The binder covered a surface of peptide-methionine (R)-S-oxide reductase from Rhodobacterales made mostly of loops, together with a few strand residues. It was a 70-residue helical minibinder. All structures and binding outcomes here came from computation, and none was measured.

Target: MTRPVLTMPRRAFLSGAAGGALLAAAPARAQDTQAAGSDGTFAYEVTRSPDEWRAALTDEQFRVLREGATERPNISPYASRNDPGTYRCIGCDLPLFRSDHWTELPMGFVFFTQAIPNAVLLGIETTDYNGLMPEPIELTEVHCRRCGGHLGHIIAPDADPLHCINGTALRLDPAEA

Starting binder: MTVLEVLKEFYEKNKKDFSQLEIKVLASLQAYEDPEEVLQQVKKYFPVFEKKHPKEYKEFLKKLEEAIKQ

Modelled complex:
């Protein structure tokens, strides 16, 4: 399965936020989303052209979900505030994480101990983090099962894996007051 | 040295000693427009590295502060 999102930020700090960069080994491109499902190849339930996604998403949401970017730490309020409810994919509204699985690490991203069953798929992402690293590394990438939108990565700081998620990719659907 | 060059050097010199989260934070610092914010985030997220490698951390902060002035 080809990941639908190209993560190619390239940037110097003096020229602003992270921009597009070519990942040396990564084959990922935003436009590679869709096989026709009738021939037995995998297809996401929700597919749209890049232009349709741009019309439906803010620029930052598009950068995260469709281009595979990572948000800046602490940009999402979900990194430090967990109201009761269900965190849904901002791109296709699939329920992804429940608030009772939210956990906090002081790292400025959104962490969950588990996803809702069958809500996410895993991929392999190769990155040099926009030139930070001289050699690319492999990451376990997490994306929405329904639309393929990039969500984040699996990390294991203490042997127990966590979903390290971009809050920009989520919308909290609050529980009843 | 630029802030990016300082971050890259810090990674290259110490890569075997970083946790997966520390690497992710270090990479995300490239997205900040304000260099003082970069310094604040480093101080917030690298206390485990500082405890284990205080000399390397101090050297990094000094270089980062110098790069921010430029």
């Amino acid at each position: 399965m080809t990941r639908p999102v190209l993560t190619m930020p390239r940037r110097a700090f003096l020229s602003g936020a992270a921009g597009g960069a070519l990942l040396a080994a990564a084959p990922a491109r935003a436009q590679d989303t869709q096989a026709a499902g009738s021939d037995g190849t995998f297809a996401y339930e929700v597919t749209r052209s890049p232009d349709e996604w741009r019309a439906a998403l803010t620029d930052e949401q598009f950068r995260v979900l469709r281009e595979g970017a990572t948000e800046r730490p602490n940009i999402s309020p979900y990194a430090s505030r967990n109201d009761p409810g269900t965190y849904r994919c901002i791109g296709c509204d699939l329920p992804l994480f429940r608030s009772d699985h939210w956990t906090e690490l002081p790292m400025g991203f959104v962490f969950f101990t588990q996803a809702i069953p069958n809500a996410v798929l895993l991929g392999i992402e190769t990155t040099d983090y926009n030139g930070l690293m001289p050699e690319p590394i492999e990451l376990t990438e997490v994306h929405c099962r329904r639309c393929g939108g990039h969500l984040g990565h699996i990390i294991a700081p203490d042997a127990d894996p966590l979903h390290c998620i971009n809050g920009t990719a989520l919308r909290l659907d609050p529980a009843e007051a | 040295m630029t802030v990016l060059e300082v971050l890259k050097e810090f990674y290259e010199k110490n890569k075997k000693d970083f946790s997966q989260l520390e690497i992710k934070v270090l990479a995300s610092l490239q997205a900040y427009e304000d260099p003082e914010e970069v310094l604040q985030q480093v101080k917030k997220y690298f206390p485990v590295f500082e405890k284990k490698h205080p000399k390397e951390y101090k050297e990094f902060l000094k270089k980062l502060e110098e790069a921010i002035k430029q």

Each candidate was built on the reference, the best design up to that point. Substitutions always refer to the binder.

## Candidate 1

K8R, L21Q and K24F replaced Lys8, against target Leu132; Leu21, against a nonpolar target patch including Met107; and Lys24, hydrogen-bonded to target His153. With these in place, the binder was predicted to bind worse. No reliable pose emerged, but phenylalanine could not have kept lysine's hydrogen bond.

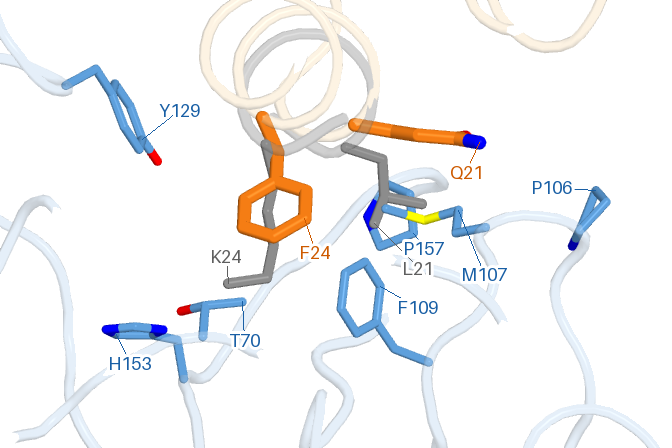
K24F and L21Q near target Met107, Phe109 and His153, with old side chains gray, new ones orange and target residues blue. The close-ups each come from a single predicted structure, whose polar contacts are dashed; some don't hold up in repeat predictions, and the text doesn't count them.

## Candidate 2

L4W, Y32T and E33H changed two residues without steady contacts, plus Tyr32, which lay on target Arg72 and Pro73. When they were introduced, the modelled complex was weaker. Its arrangement was uncertain; losing the tyrosine ring may have contributed.

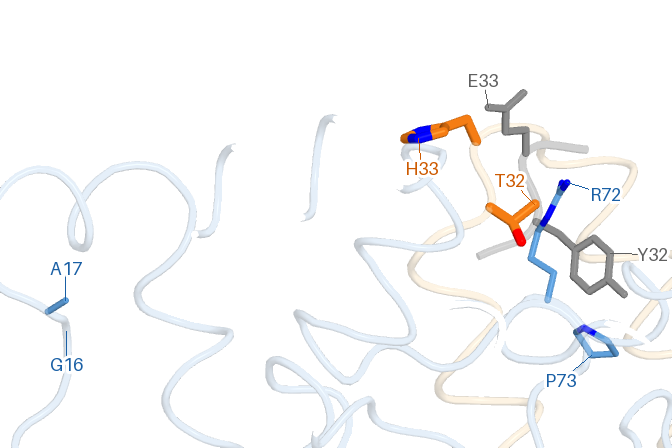
Y32T and E33H near target Arg72 and Pro73.

## Candidate 3

L7Y, A27P and S28T altered residues that grazed target Leu132, met Tyr129 and met Pro73, respectively. Predicted affinity stood below the reference's. The pose was unresolved, and proline may have distorted helix 2.

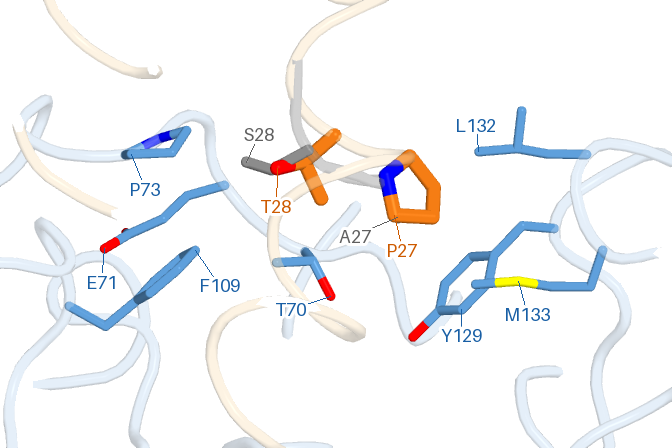
S28T and A27P near target Pro73 and Tyr129.

## Candidate 4

Q20L, A27E and L29I replaced Gln20, against target Ile155 and bonded to the Ala156 backbone; Ala27, against target Tyr129; and Leu29, which had no steady partner. In this model, they appeared to leave the binder worse at binding. Without a dependable pose, the cause stayed unclear.

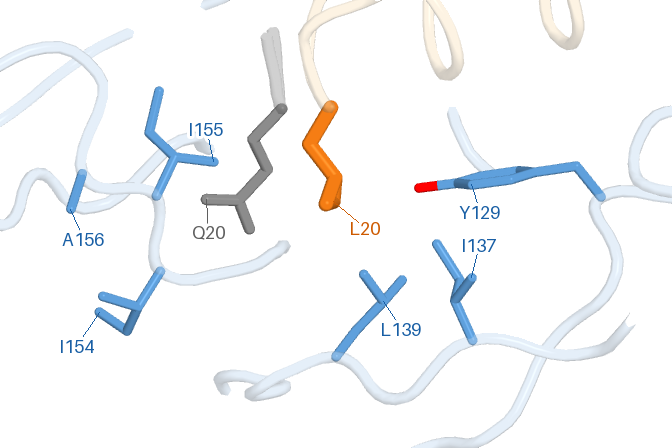
Q20L near target Leu139, Ile155 and Ala156.

## Candidate 5

K8P, L21A and L29D changed the residues on target Leu132 and the Met107 patch, along with the noncontacting Leu29. With these in place, predicted binding was far worse. No convincing pose formed, possibly because proline and aspartate both tend to destabilize helices.

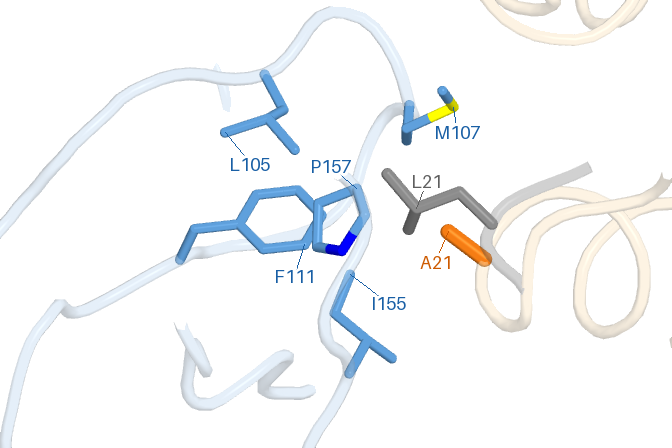
L21A near target Met107, Phe111 and Ile155.

## Candidate 6

K8R, Q20I and A31S replaced residues resting on target Leu132, Ile155 and Arg72, respectively. When they were introduced, the predicted complex was far tighter, and it became the reference.

Arg8 hydrogen-bonded to the backbone of target Asn130 and Gly131, Ile20 lay against target Leu139 and Ile155, and Ser31 only brushed target Arg72. Arginine suits exposed backbone carbonyls and isoleucine suits nonpolar strand residues, so either may have helped. K8R had also appeared in candidate 1, so it did not guarantee a gain.

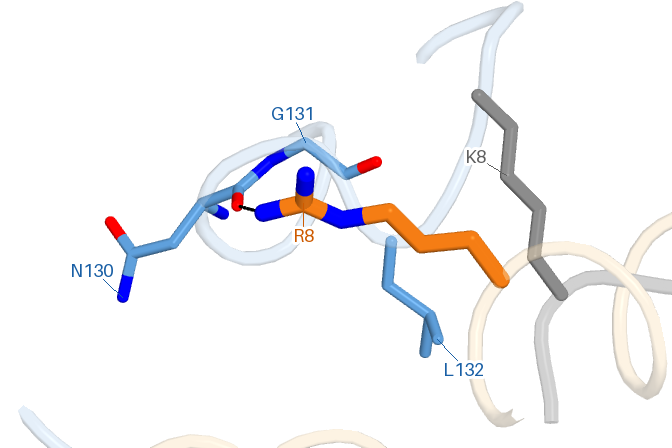
K8R near target Asn130, Gly131 and Leu132.

## Candidate 7

R8E, L21I and Y32Q changed the backbone-binding Arg8, Leu21 on the target's Met107 patch, and Tyr32 on target Arg72. Computed affinity fell far below the reference's. No pose was trustworthy, though glutamate could not have donated arginine's hydrogen bonds.

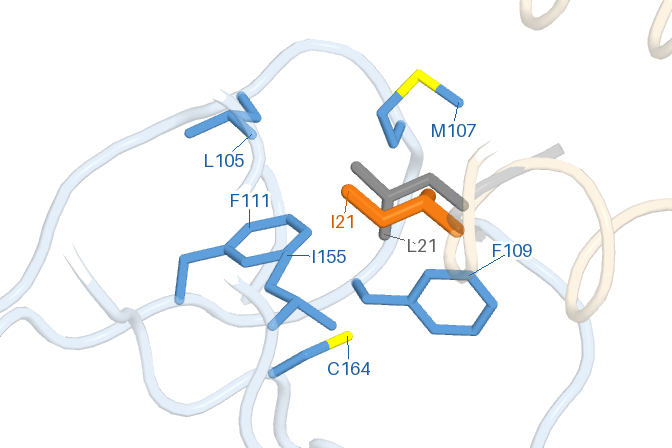
L21I near target Met107, Phe111 and Ile155.

## Candidate 8

R8I, E22Y and L26V replaced Arg8 on the target's Gly131 loop, Glu22 grazing target Met107, and Leu26 on target Leu132. In this model, they left the binder much worse at binding. Its placement was uncertain; lost hydrogen bonds or valine's shorter reach might explain the drop.

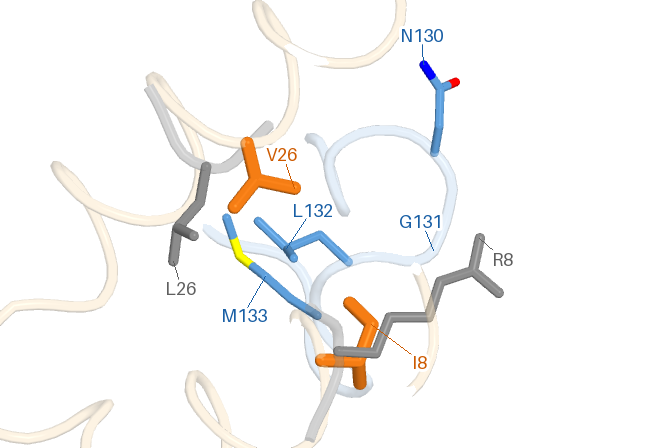
R8I and L26V, overlaid on the earlier pose, near target Gly131 and Leu132.

## Candidate 9

R8F, E12V and Y45M changed Arg8 on the same loop, Glu12 on target Pro134, and Tyr45, which met target Pro73 and Met107 and hydrogen-bonded to Asn74. With these in place, the binder was expected to bind far worse. Phe8 lay on target Leu132 and Pro134, Val12 stayed on Pro134, and Met45 kept only Met107. Nonpolar contact apparently did not compensate for the missing hydrogen bonds.

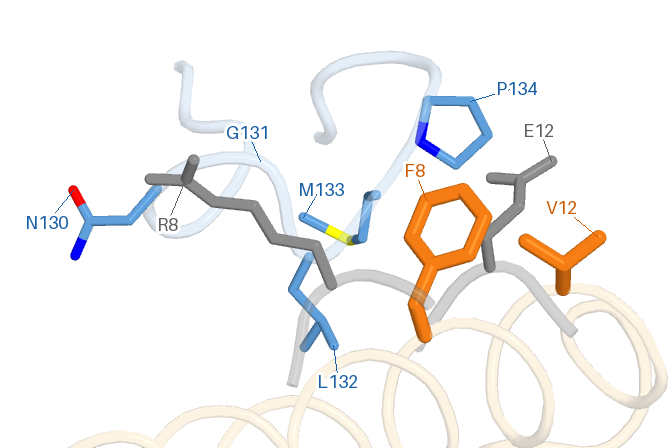
R8F and E12V near target Leu132 and Pro134.

## Candidate 10

I20Q, Q41K and Y45K replaced Ile20 on target Leu139 and Ile155, Gln41 at the edge of target Pro73, and Tyr45 on Pro73, Asn74 and Met107. When they were introduced, the modelled complex was much weaker. No firm pose resulted; two nonpolar contact sites may have been poorly served by glutamine and lysine.

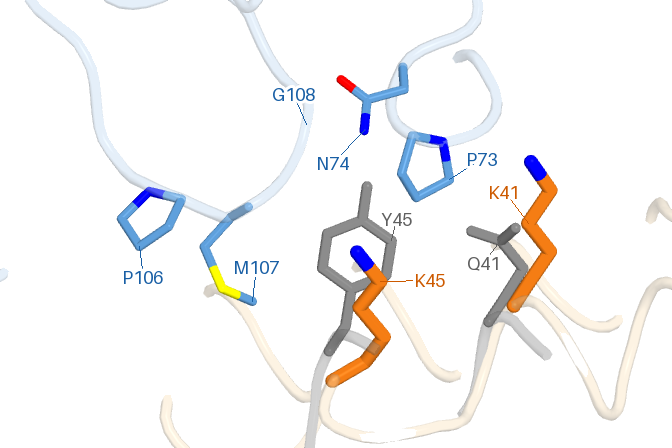
Y45K and Q41K, overlaid on the earlier pose, near target Pro73, Asn74 and Met107.

## Candidate 11

E12R, A27F and Q30S altered residues that met target Pro134, the Tyr129 residue and the Tyr129 backbone, respectively. Predicted affinity stood far below the reference's. The geometry was unsettled, but phenylalanine may have been too bulky at position 27.

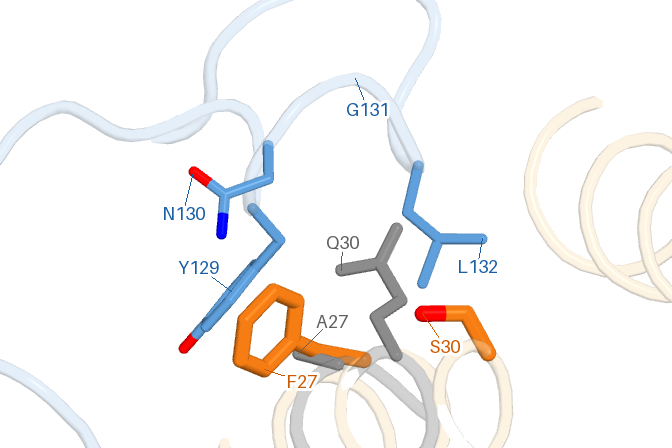
A27F and Q30S near target Tyr129 and Leu132.

## Candidate 12

I23W, K24Q and Q30L replaced Ile23 on target Tyr129, along with Lys24 and Gln30, hydrogen-bonded to target His153 and the Tyr129 backbone. In this model, binding appeared far worse. No credible pose distinguished crowding by tryptophan from the loss of polar contacts.

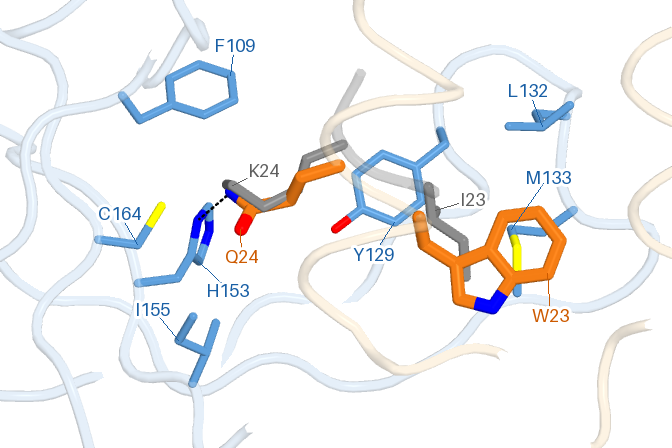
K24Q and I23W near target Tyr129 and His153.

## Candidate 13

L21A, E22K and A27S changed Leu21 on target Met107, Phe111 and Ile155, Glu22 grazing Met107, and Ala27 on target Tyr129. With these in place, the binder was predicted to bind better, and it became the reference.

Ala21 and Lys22 both touched target Met107, while Ser27 stayed on Tyr129. Binder Lys24 gained a hydrogen bond to target Thr70, and Arg8 kept only its bond to target Gly131. The helices may have settled differently, though no substitution could be credited alone. Leu21 seemed dispensable, suggesting that L21A was not the main problem in candidate 5.

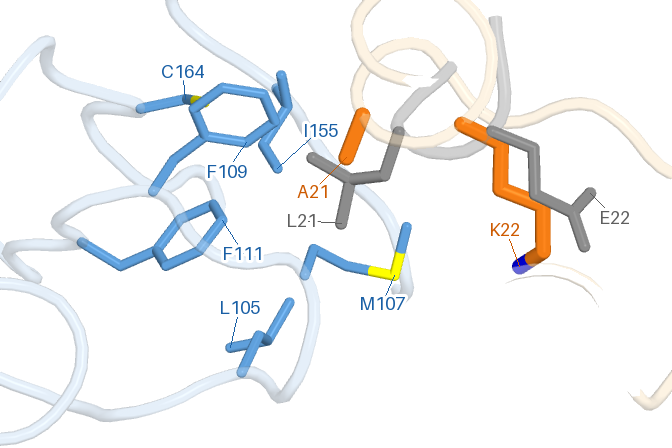
L21A and E22K near target Met107 and Phe111.

## Candidate 14

K24M, L26P and S28R replaced Lys24, bonded to target Thr70 and His153; Leu26, on target Leu132; and Ser28, just reaching target Pro73. When they were introduced, the computed complex was far weaker. The pose was indeterminate; methionine lacked lysine's amine, and proline probably disrupted helix 2.

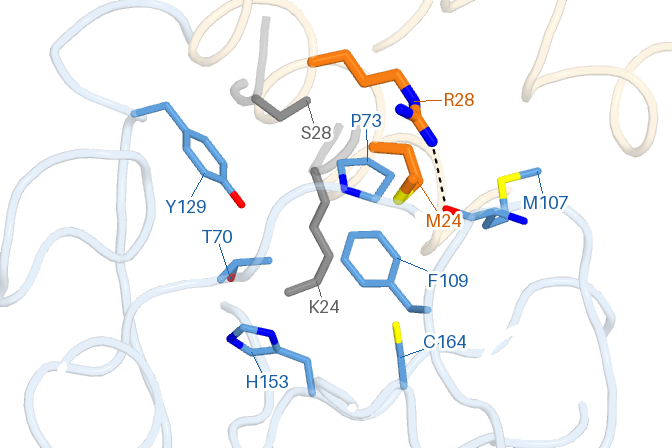
K24M and S28R near target Thr70, Pro73 and His153.

## Candidate 15

R8E, Y11M and Y32R changed residues on target Gly131, Met133 and Pro134, and Arg72, respectively. Predicted affinity lay far below the reference's. No reliable pose emerged. Glutamate again removed a hydrogen-bond donor, and Arg32 may have repelled target Arg72.

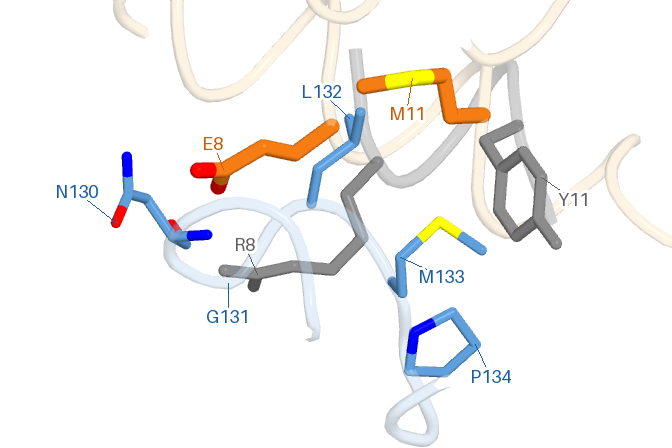
R8E and Y11M, overlaid on the earlier pose, near target Gly131, Met133 and Pro134.

## Candidate 16

K15R, L26M and S27N replaced Lys15, skimming target Pro134; Leu26, on target Leu132; and Ser27, on target Tyr129. In this model, they appeared to improve binding, and the candidate became the reference.

Arg15 formed a salt bridge with target Glu135. Met26 remained on target Leu132, which Asn27 now reached alongside Tyr129 and binder Leu7 also contacted. The charge pair and fuller packing plausibly both contributed.

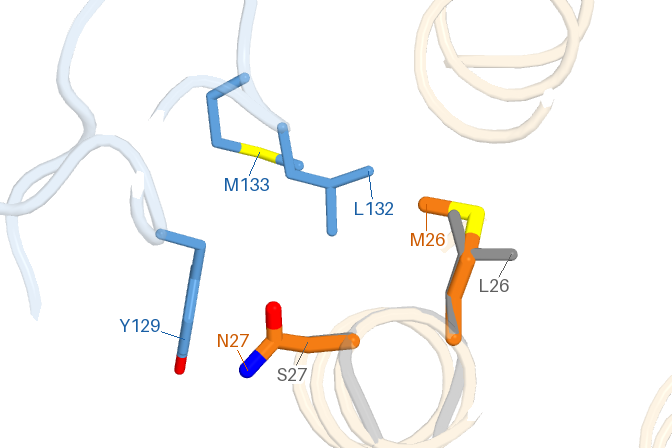
S27N and L26M near target Tyr129 and Leu132.

## Candidate 17

L4K, K24R and K44E changed Leu4 on target Gly131 and Leu132, Lys24 among target Thr70, Phe109, His153 and Cys164, and Lys44 grazing target Asn74. With these in place, predicted binding was far worse. Lys4 touched target Leu132 and bonded to the Asn130 backbone, Glu44 had no steady partner, and Arg24 retained only target His153. Arginine's broader tip probably fitted this site poorly despite keeping the charge.

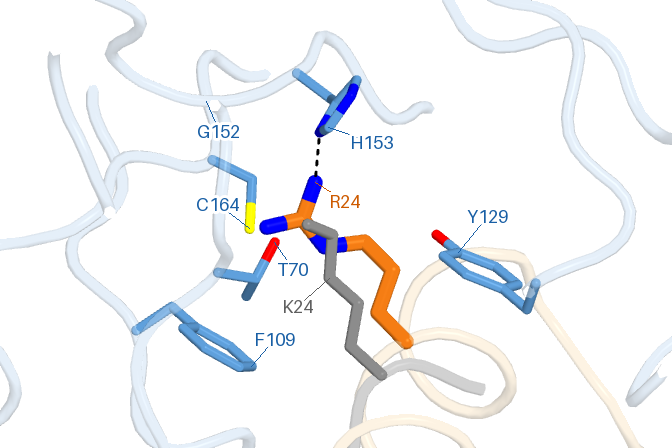
K24R near target Thr70, Phe109, His153 and Cys164.

## What the predictions favored

Candidate 16 was the best overall, with a confidently modelled interface and far better predicted binding than the start. It carried K8R, K15R, Q20I, L21A, E22K, L26M, A27N and A31S.

Final binder: MTVLEVLREFYEKNRKDFSIAKIKVMNSLQSYEDPEEVLQQVKKYFPVFEKKHPKEYKEFLKKLEEAIKQ

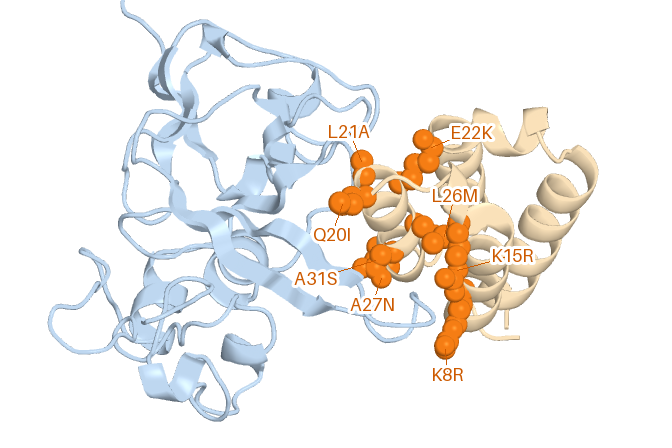
The final complex, target pale blue and binder pale orange, with side chains that differ from the start as orange spheres.

Because substitutions came in threes, preferences at single positions remained inferences. On helix 1, the predictions favored arginine at 8 for the target's Gly131 backbone and at 15 for target Glu135, with Leu4, Leu7 and Tyr11 covering target Leu132 through Pro134.

On helix 2, they favored lysine at 24, bonding to target Thr70 and His153, and isoleucine at 20 against target Leu139 and Ile155. Alanine sufficed at 21. Ile23, Met26 and a modest side chain at 27 suited target Tyr129 and Leu132. Binder Ser31 and Tyr32 engaged target Arg72, while Tyr45 supplied both a ring for target Pro73 and Met107 and a hydrogen bond to Asn74.

The predictions argued against prolines within helices, acidic or nonpolar residues at 8, a bulky ring at 27, and replacing Lys24, Tyr32 or Tyr45.